Mutations in an antibody Fv directed at a YlbF family regulator

The target is a YlbF family regulator from a Clostridiales bacterium: MEIMQAAEQLGRAIKESELYRRFESAKSAYENDQTLMGYLGEYQADKKTLERAGQMEEVDTHLVDTLNERIDELYKLVTENPVYIEYVGAQEAVNRLMEEVNIKITHTITGRMPCSHGCADCASCHHEHE

The starting Fv, numbered sequentially along each chain, is: VH: EVQLVESGGGLVQPGGSLRLSCAASGFFFGSLSIHWVRQAPGKGLEWVASIDLEDGETSYADSVKGRFTISADTSKNTAYLQMNSLRAEDTAVYYCARHNRDYDPLLPALKYWGQGTLVTVSS VL: DIQMTQSPSSLSASVGDRVTITCRASQSIGYAVAWYQQKPGKAPKLLIYSATRLQSGVPSRFSGSRSGTDFTLTISSLQPEDFATYYCQQVDLYPYTFGQGTKVEIK

All structures and binding effects described here are computed predictions, not measurements.

The first mutant changes heavy arginine 101 to glutamine. The predicted outcome is essentially no change in affinity. Both side chains only graze target Gln91 from the third heavy loop, so the positive charge seems to contribute little. Light Tyr31 loses its packing against target Tyr75 at no evident cost. The starting design remains the parent, the best design so far and the basis of the next mutant.

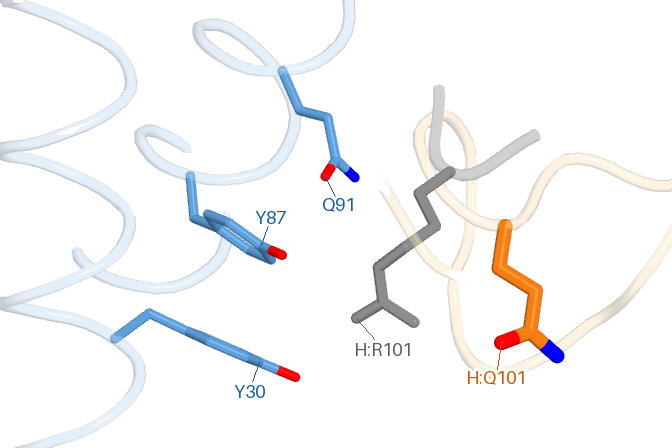
Heavy arginine 101 to glutamine near target Tyr30, Tyr87 and Gln91, with the old side chain gray, the new one orange and target residues blue. In every panel, a dashed line is a polar contact in that particular model; the description keeps to bonds found in a majority of the models.

Assuming heavy aspartate 102 is changed to asparagine, the complex is expected to be about as stable as before. The aspartate lightly touches target Val88, Gln91, Glu92 and Asn95, and the amide brushes just Val88 and Glu92. With such loose contact, removing the charge apparently matters little, and the parent stands.

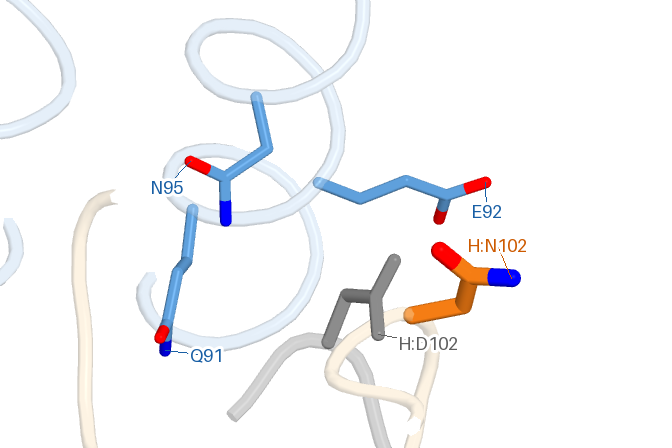
Heavy aspartate 102 to asparagine, with target Gln91, Glu92 and Asn95.

Heavy arginine 101 to aspartate can be called neutral for predicted binding. The pose shifts, and the new carboxylate lies near the like charge of target Glu99. Heavy Glu1 meanwhile gains a backbone hydrogen bond with target Asn102 and packing against target Pro114, which may offset the repulsion. The mutation is not kept.

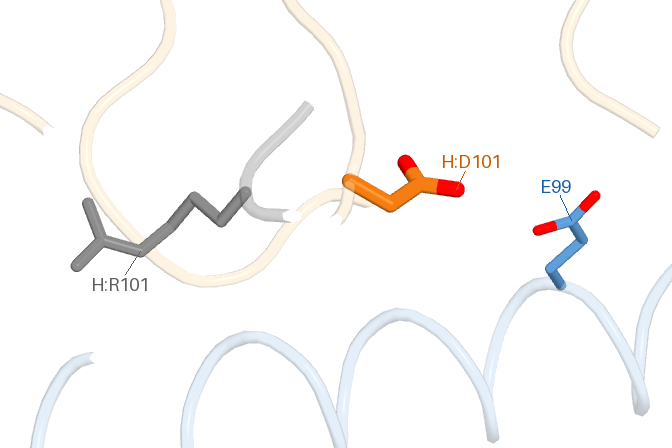
Heavy arginine 101 to aspartate near target Glu99, with the parent laid onto the new pose.

The next mutant combines heavy phenylalanine 29 to arginine, heavy tyrosine 112 to methionine and light arginine 53 to leucine. The predicted outcome is a loss of affinity. In the parent, heavy Phe29 rests on a hydrophobic patch of target Tyr20, Phe23, Val94 and Met98, heavy Tyr112 skims target Glu99, and light Arg53 lies against target Thr79. Burying a charge in that patch is plausibly costly, but the mutant cannot be placed reliably, so the cause is uncertain.

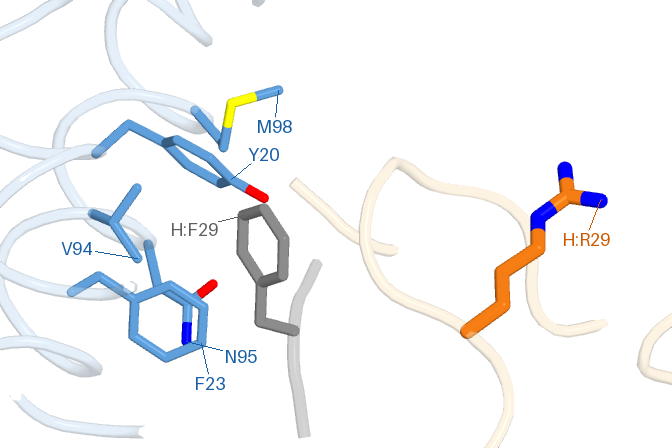
Heavy phenylalanine 29 to arginine, laid onto the parent's pose, with target Tyr20, Phe23, Val94, Asn95 and Met98.

If heavy aspartate 102 is changed to serine, the modelled complex is about as stable as before. The smaller side chain remains on the fringe of target Val88, Gln91 and Glu92. Heavy Gly30 gains a backbone hydrogen bond to target Gln91, while light Tyr31 stops packing against target Tyr75. The parent is retained.

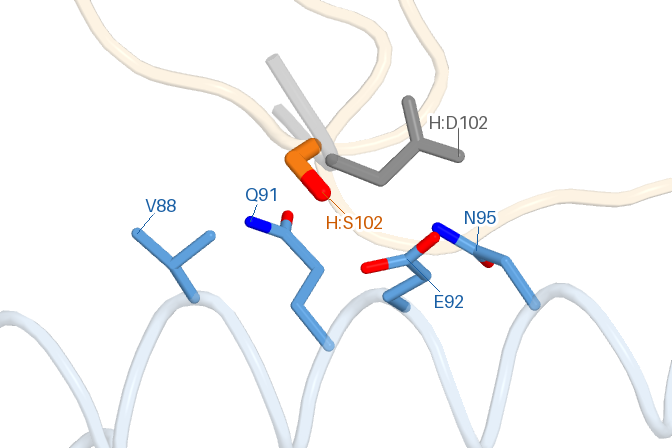
Heavy aspartate 102 to serine, with target Val88, Gln91, Glu92 and Asn95.

Heavy phenylalanine 29 to arginine, heavy asparagine 100 to lysine and heavy leucine 107 to phenylalanine together count as a setback for predicted binding. In the parent, heavy Asn100 has no lasting contact and heavy Leu107 leans on target Tyr75. Again no dependable pose emerges. Suspicion falls on the recurring loss of heavy Phe29 from its hydrophobic patch, although the arginine is not tested alone.

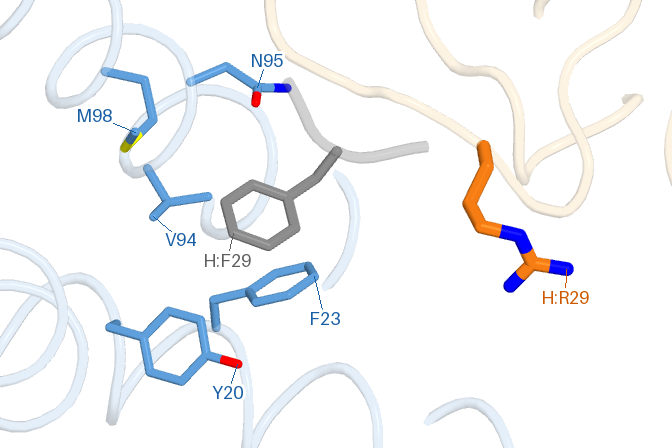
Heavy phenylalanine 29 to arginine in this mutant, overlaid on the parent's pose beside target Tyr20, Phe23, Val94 and Met98.

Another mutant carries heavy arginine 101 to asparagine, light alanine 32 to asparagine and light leucine 93 to phenylalanine. The prediction is a gain of affinity. Heavy Asn101 settles against target Gln91, which arginine only grazes, and light Asn32 just reaches target Tyr43 and Lys47, where alanine has no steady contact. Light Phe93 extends the leucine's packing from target Glu51 to Lys47 and Leu50. A broad ring suits the aliphatic parts of these side chains, though its share of the gain cannot be separated. This mutant becomes the parent.

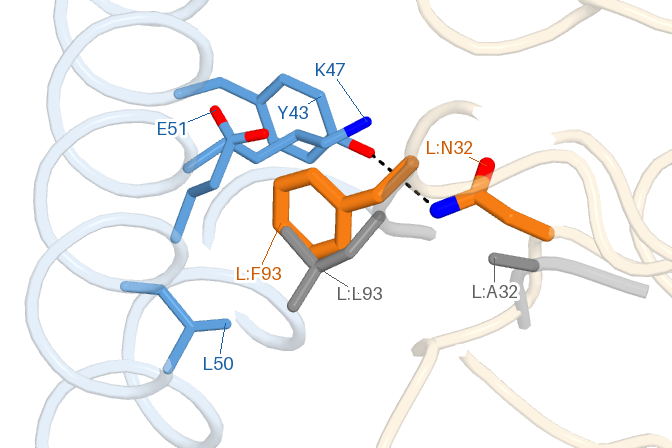
Light leucine 93 to phenylalanine and light alanine 32 to asparagine, with target Tyr43, Lys47, Leu50 and Glu51.

Assuming light glycine 30 is changed to histidine, the complex is predicted to be far more stable. Glycine, lacking a side chain, scarcely meets target Asp72. Histidine hydrogen bonds to target Asn68 and packs against target Ile71. The imidazole probably succeeds by offering a polar edge and a flat face to neighboring residues on a helix. Here the gain belongs to one mutation, which is carried forward.

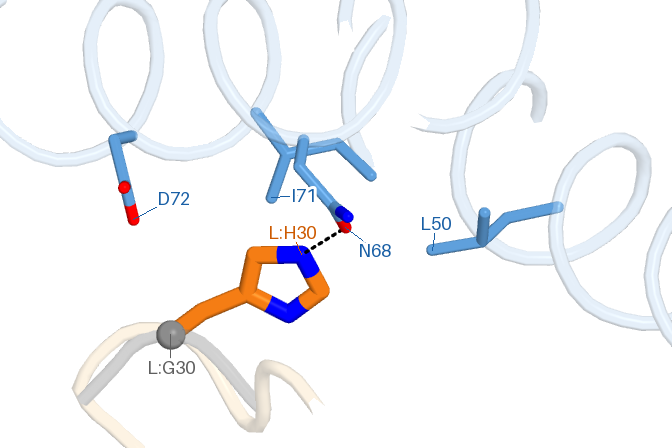
Light glycine 30 to histidine, with target Leu50, Asn68, Ile71 and Asp72.

Heavy phenylalanine 27 to tryptophan, heavy phenylalanine 29 to tyrosine, heavy aspartate 104 to glutamine and light tyrosine 31 to lysine amount to a severe setback for predicted binding. Heavy Trp27 keeps the contact with target Met98, but heavy Tyr29 gives up target Val94 and Met98 for Phe23 and backbone hydrogen bonds to Gln91 and Asn95. Heavy Gln104 loses the aspartate's hydrogen bond and packing with target Tyr84, and light Lys31 holds target Tyr75 but not Asp72. The pose shifts, and light His30 bonds to target Asp72 instead of Asn68. No single mutation can be blamed.

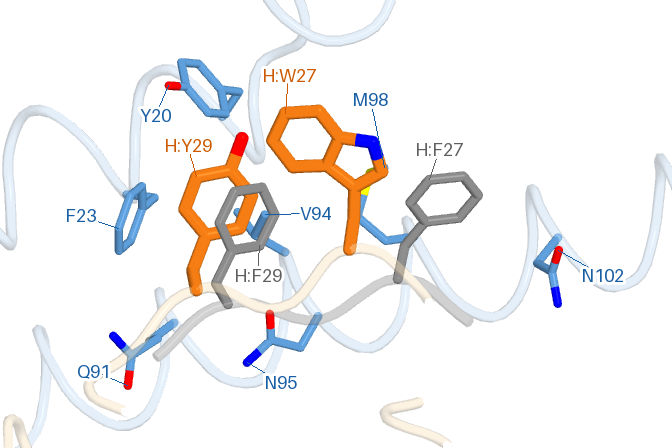
Heavy phenylalanine 29 to tyrosine and heavy phenylalanine 27 to tryptophan, with target Tyr20, Phe23, Gln91, Val94, Asn95 and Met98.

The next mutant joins heavy phenylalanine 27 to tyrosine, heavy leucine 107 to phenylalanine, light asparagine 32 to alanine and light aspartate 92 to asparagine. The predicted outcome is a large loss of affinity. In a shifted pose, heavy Tyr27 hardly reaches target Met98, and light Ala32 cannot make the asparagine's hydrogen bond to target Tyr43. Light Asn92 still hydrogen bonds to target Lys47 but forfeits the salt bridge. Heavy Phe107 gains packing against target Tyr43 and Tyr75, apparently too little to compensate.

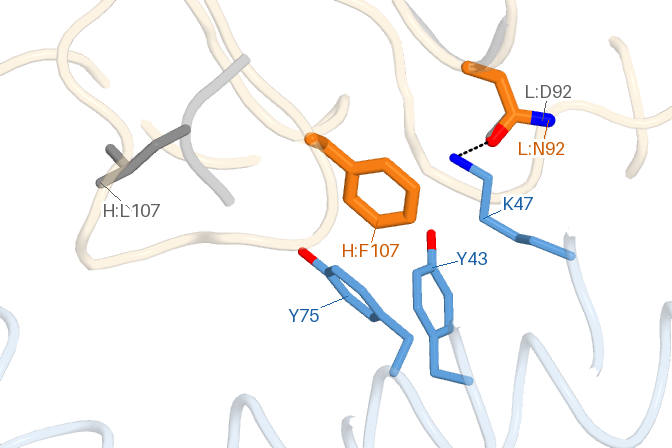
Heavy leucine 107 to phenylalanine and light aspartate 92 to asparagine near target Tyr43, Lys47 and Tyr75, with the parent laid onto the new pose.

If the binder acquires heavy glycine 26 to glutamine, heavy aspartate 104 to isoleucine, light histidine 30 to glutamate and light phenylalanine 93 to tyrosine, the complex is expected to be far less stable. Heavy Gln26 hydrogen bonds to the target backbone at Asn95 and Glu99 and covers Met98, which heavy Phe27 leaves. Light Glu30 keeps target Ile71 but trades the bond to Asn68 for a salt bridge with Lys47. Heavy Ile104 loses target Tyr84, and light Tyr93 only skims the surface that phenylalanine covers. The new polar contacts seem a poor exchange for those surrendered.

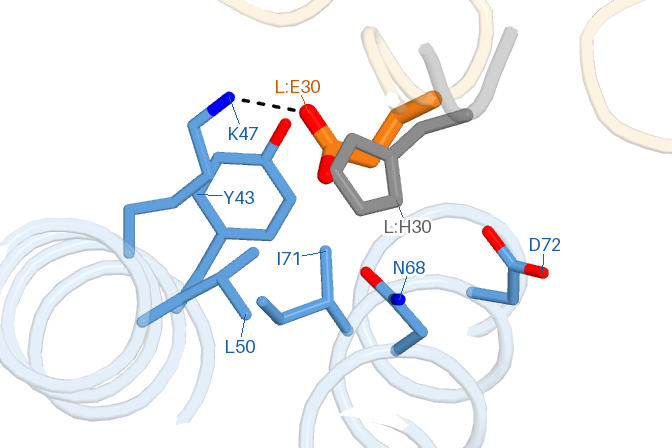
Light histidine 30 to glutamate, with target Lys47, Asn68, Ile71 and Asp72.

Heavy phenylalanine 29 to leucine, heavy proline 105 to aspartate, heavy leucine 106 to valine and light asparagine 32 to serine together count as a win for predicted binding. Heavy Leu29 stays on the hydrophobic patch, against target Phe23, Gln91 and Val94, with a backbone hydrogen bond to Asn95. Heavy Asp105 exchanges proline's contact with target Leu40 for a hydrogen bond and packing with Gln44. Heavy Val106 sits among target Tyr43, Tyr75 and Val78, whereas leucine meets Tyr75, Thr79 and Tyr84. Light Ser32 loses the bond to target Tyr43. A better seated third heavy loop may explain the gain, though no mutation is isolated here. All pass into the new parent.

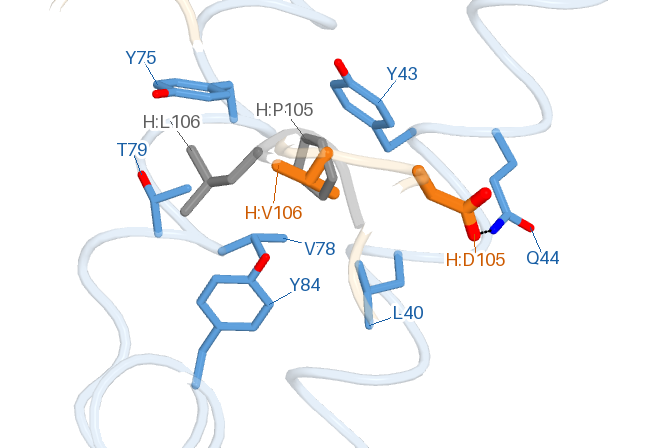
Heavy leucine 106 to valine and heavy proline 105 to aspartate near target Leu40, Tyr43, Gln44, Tyr75 and Val78, with the previous parent laid onto the new pose.

Another mutant returns heavy leucine 29 to phenylalanine. The prediction is essentially no change in affinity. The ring covers target Tyr20, Phe23, Val94 and Met98, the backbone bond to target Asn95 persists, and heavy Tyr112 gains a hydrogen bond to target Glu99. Either hydrophobic residue appears to serve, which suggests that the preceding gain comes from the other mutations. Leucine stays.

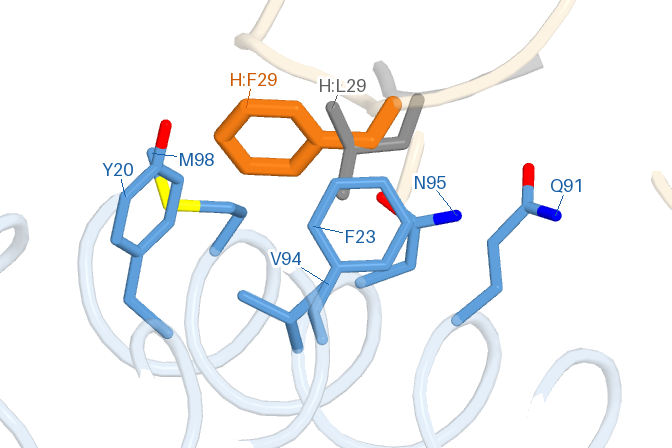
Heavy leucine 29 to phenylalanine, with target Tyr20, Phe23, Gln91, Val94, Asn95 and Met98.

Assuming the binder acquires heavy valine 106 to isoleucine, heavy leucine 107 to phenylalanine and light aspartate 92 to asparagine, the modelled complex is less stable. Heavy Ile106 adds target Leu40 to the valine's contacts, while heavy Phe107 keeps target Tyr84 but moves from Tyr75 to Thr79. Light Asn92 hydrogen bonds to target Lys47 without the former salt bridge or backbone bond. The missing charge is a plausible cause, but it cannot be separated from the bulkier heavy loop.

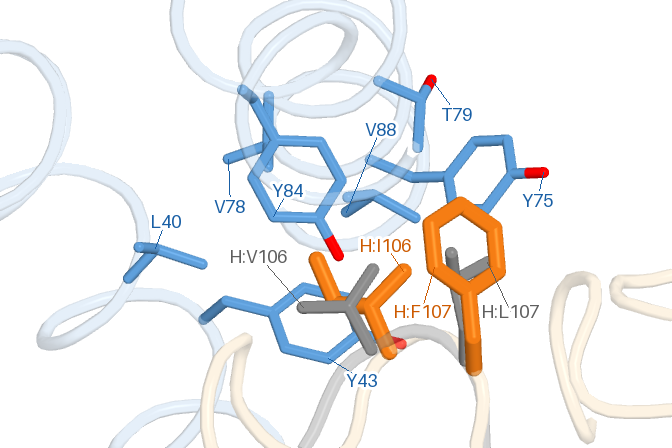
Heavy valine 106 to isoleucine and heavy leucine 107 to phenylalanine, with target Leu40, Tyr43, Tyr75, Val78, Thr79 and Tyr84.

Heavy phenylalanine 27 to leucine, heavy phenylalanine 28 to tyrosine, heavy leucine 29 to alanine and heavy aspartate 105 to phenylalanine make a losing combination for predicted binding. Heavy Leu27 still meets target Met98, but heavy Tyr28 leaves target Asn95, and heavy Ala29 seems too short to fill the patch around target Val94. Heavy Phe105 abandons the bond to target Gln44 for packing against Leu40, Tyr43, Tyr75 and Val78. Heavy Val106 loses target Val78, so the ring may partly displace existing packing.

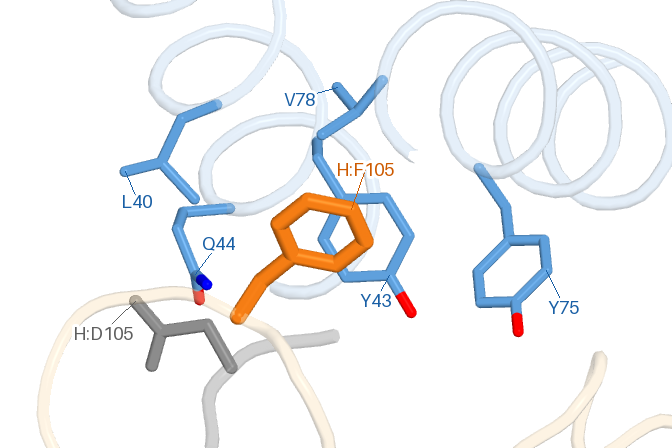
Heavy aspartate 105 to phenylalanine, with target Leu40, Tyr43, Gln44, Tyr75 and Val78.

The next mutant carries heavy tyrosine 103 to leucine, heavy leucine 107 to isoleucine, light histidine 30 to glutamine and light serine 56 to arginine. The predicted outcome is a large loss of affinity. Heavy Leu103 adds target Tyr30 and Tyr84 to the contact with Tyr87, and light Gln30 preserves the histidine's contacts, so neither obviously explains the result. Heavy Ile107, however, loses target Tyr75, and light Arg56 presses a positive charge against target Arg96, which serine only brushes. Hydrogen bonds from light Arg53 to target Tyr75 and from the light Asp92 backbone to target Lys47 also disappear. Repulsion and loosened contacts probably both contribute.

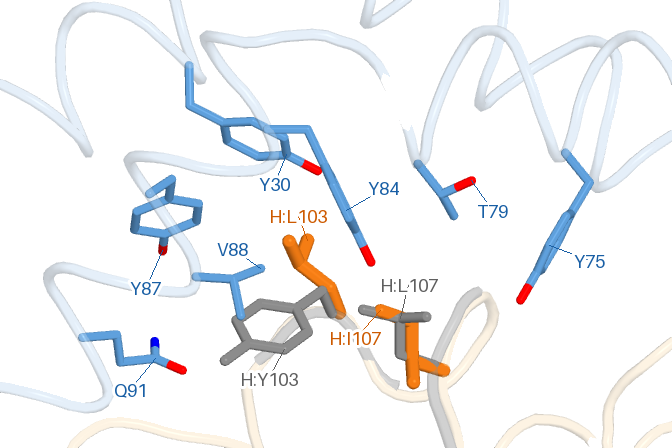
Heavy tyrosine 103 to leucine and heavy leucine 107 to isoleucine, with target Tyr30, Tyr75, Tyr84 and Tyr87.

If the binder acquires heavy leucine 29 to tyrosine, light tyrosine 31 to arginine, light serine 50 to arginine and light tyrosine 94 to histidine, the complex is expected to be far less stable. Both arginines form salt bridges with target Asp72, but the packing of light Tyr31 across target Asp72, Tyr75 and Lys76 is gone. Heavy Tyr29 retains only target Val94, and light His94, like the tyrosine, merely grazes target Glu51. The pose shifts, with heavy Val106 leaving target Val78 and heavy Leu107 leaving target Tyr84. Ion pairs, which must pay for shedding water, seem unable to replace this packing.

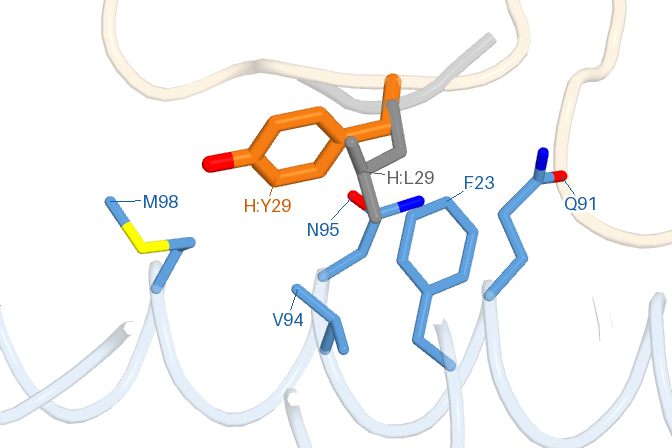
Heavy leucine 29 to tyrosine, with target Phe23, Gln91, Val94, Asn95 and Met98.

The best design is therefore the standing parent, with heavy Leu29, Asn101, Asp105 and Val106 and light His30, Ser32 and Phe93. Its interface is modelled with confidence, and it is predicted to bind far better than the starting Fv.

Its sequence is: VH: EVQLVESGGGLVQPGGSLRLSCAASGFFLGSLSIHWVRQAPGKGLEWVASIDLEDGETSYADSVKGRFTISADTSKNTAYLQMNSLRAEDTAVYYCARHNNDYDDVLPALKYWGQGTLVTVSS VL: DIQMTQSPSSLSASVGDRVTITCRASQSIHYSVAWYQQKPGKAPKLLIYSATRLQSGVPSRFSGSRSGTDFTLTISSLQPEDFATYYCQQVDFYPYTFGQGTKVEIK

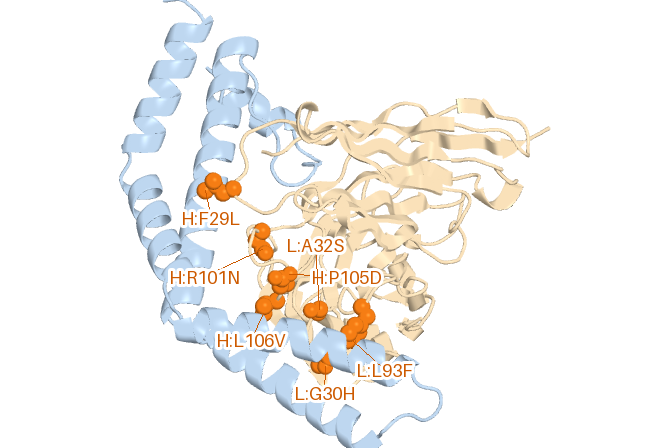
The whole final complex, with the target pale blue, the binder pale orange and side chains that differ from the start as orange spheres.

The predictions favor a binder that lays nonpolar and aromatic surface along the target's helices and secures it with well placed polar groups. Heavy position 29 suits leucine or phenylalanine against target Phe23 and Val94, with heavy Phe27 on target Met98. Heavy Val106 and Leu107 supply compact aliphatic packing around target Tyr43, Tyr75, Val78 and Tyr84, flanked by heavy Asp105 bonding to target Gln44 and heavy Tyr103 on target Tyr87. The clearest single preference is light His30, which engages target Asn68 and Ile71. The favored light chain also places Tyr31 on target Tyr75 and Phe93 on target Leu50, and pairs its Asp92 with target Lys47 and its Arg66 with target Asp72.

The predictions disfavor arginine, tyrosine or alanine at heavy position 29, replacement of heavy Asp104 or Leu107, neutralization of light Asp92, a basic residue in place of light Tyr31, and positive charge beside target Arg96. These cautions come from combined mutations, so each is an inference. Single changes at heavy positions 101 and 102 make little predicted difference, and new contacts seem most useful where they leave the established ones in place.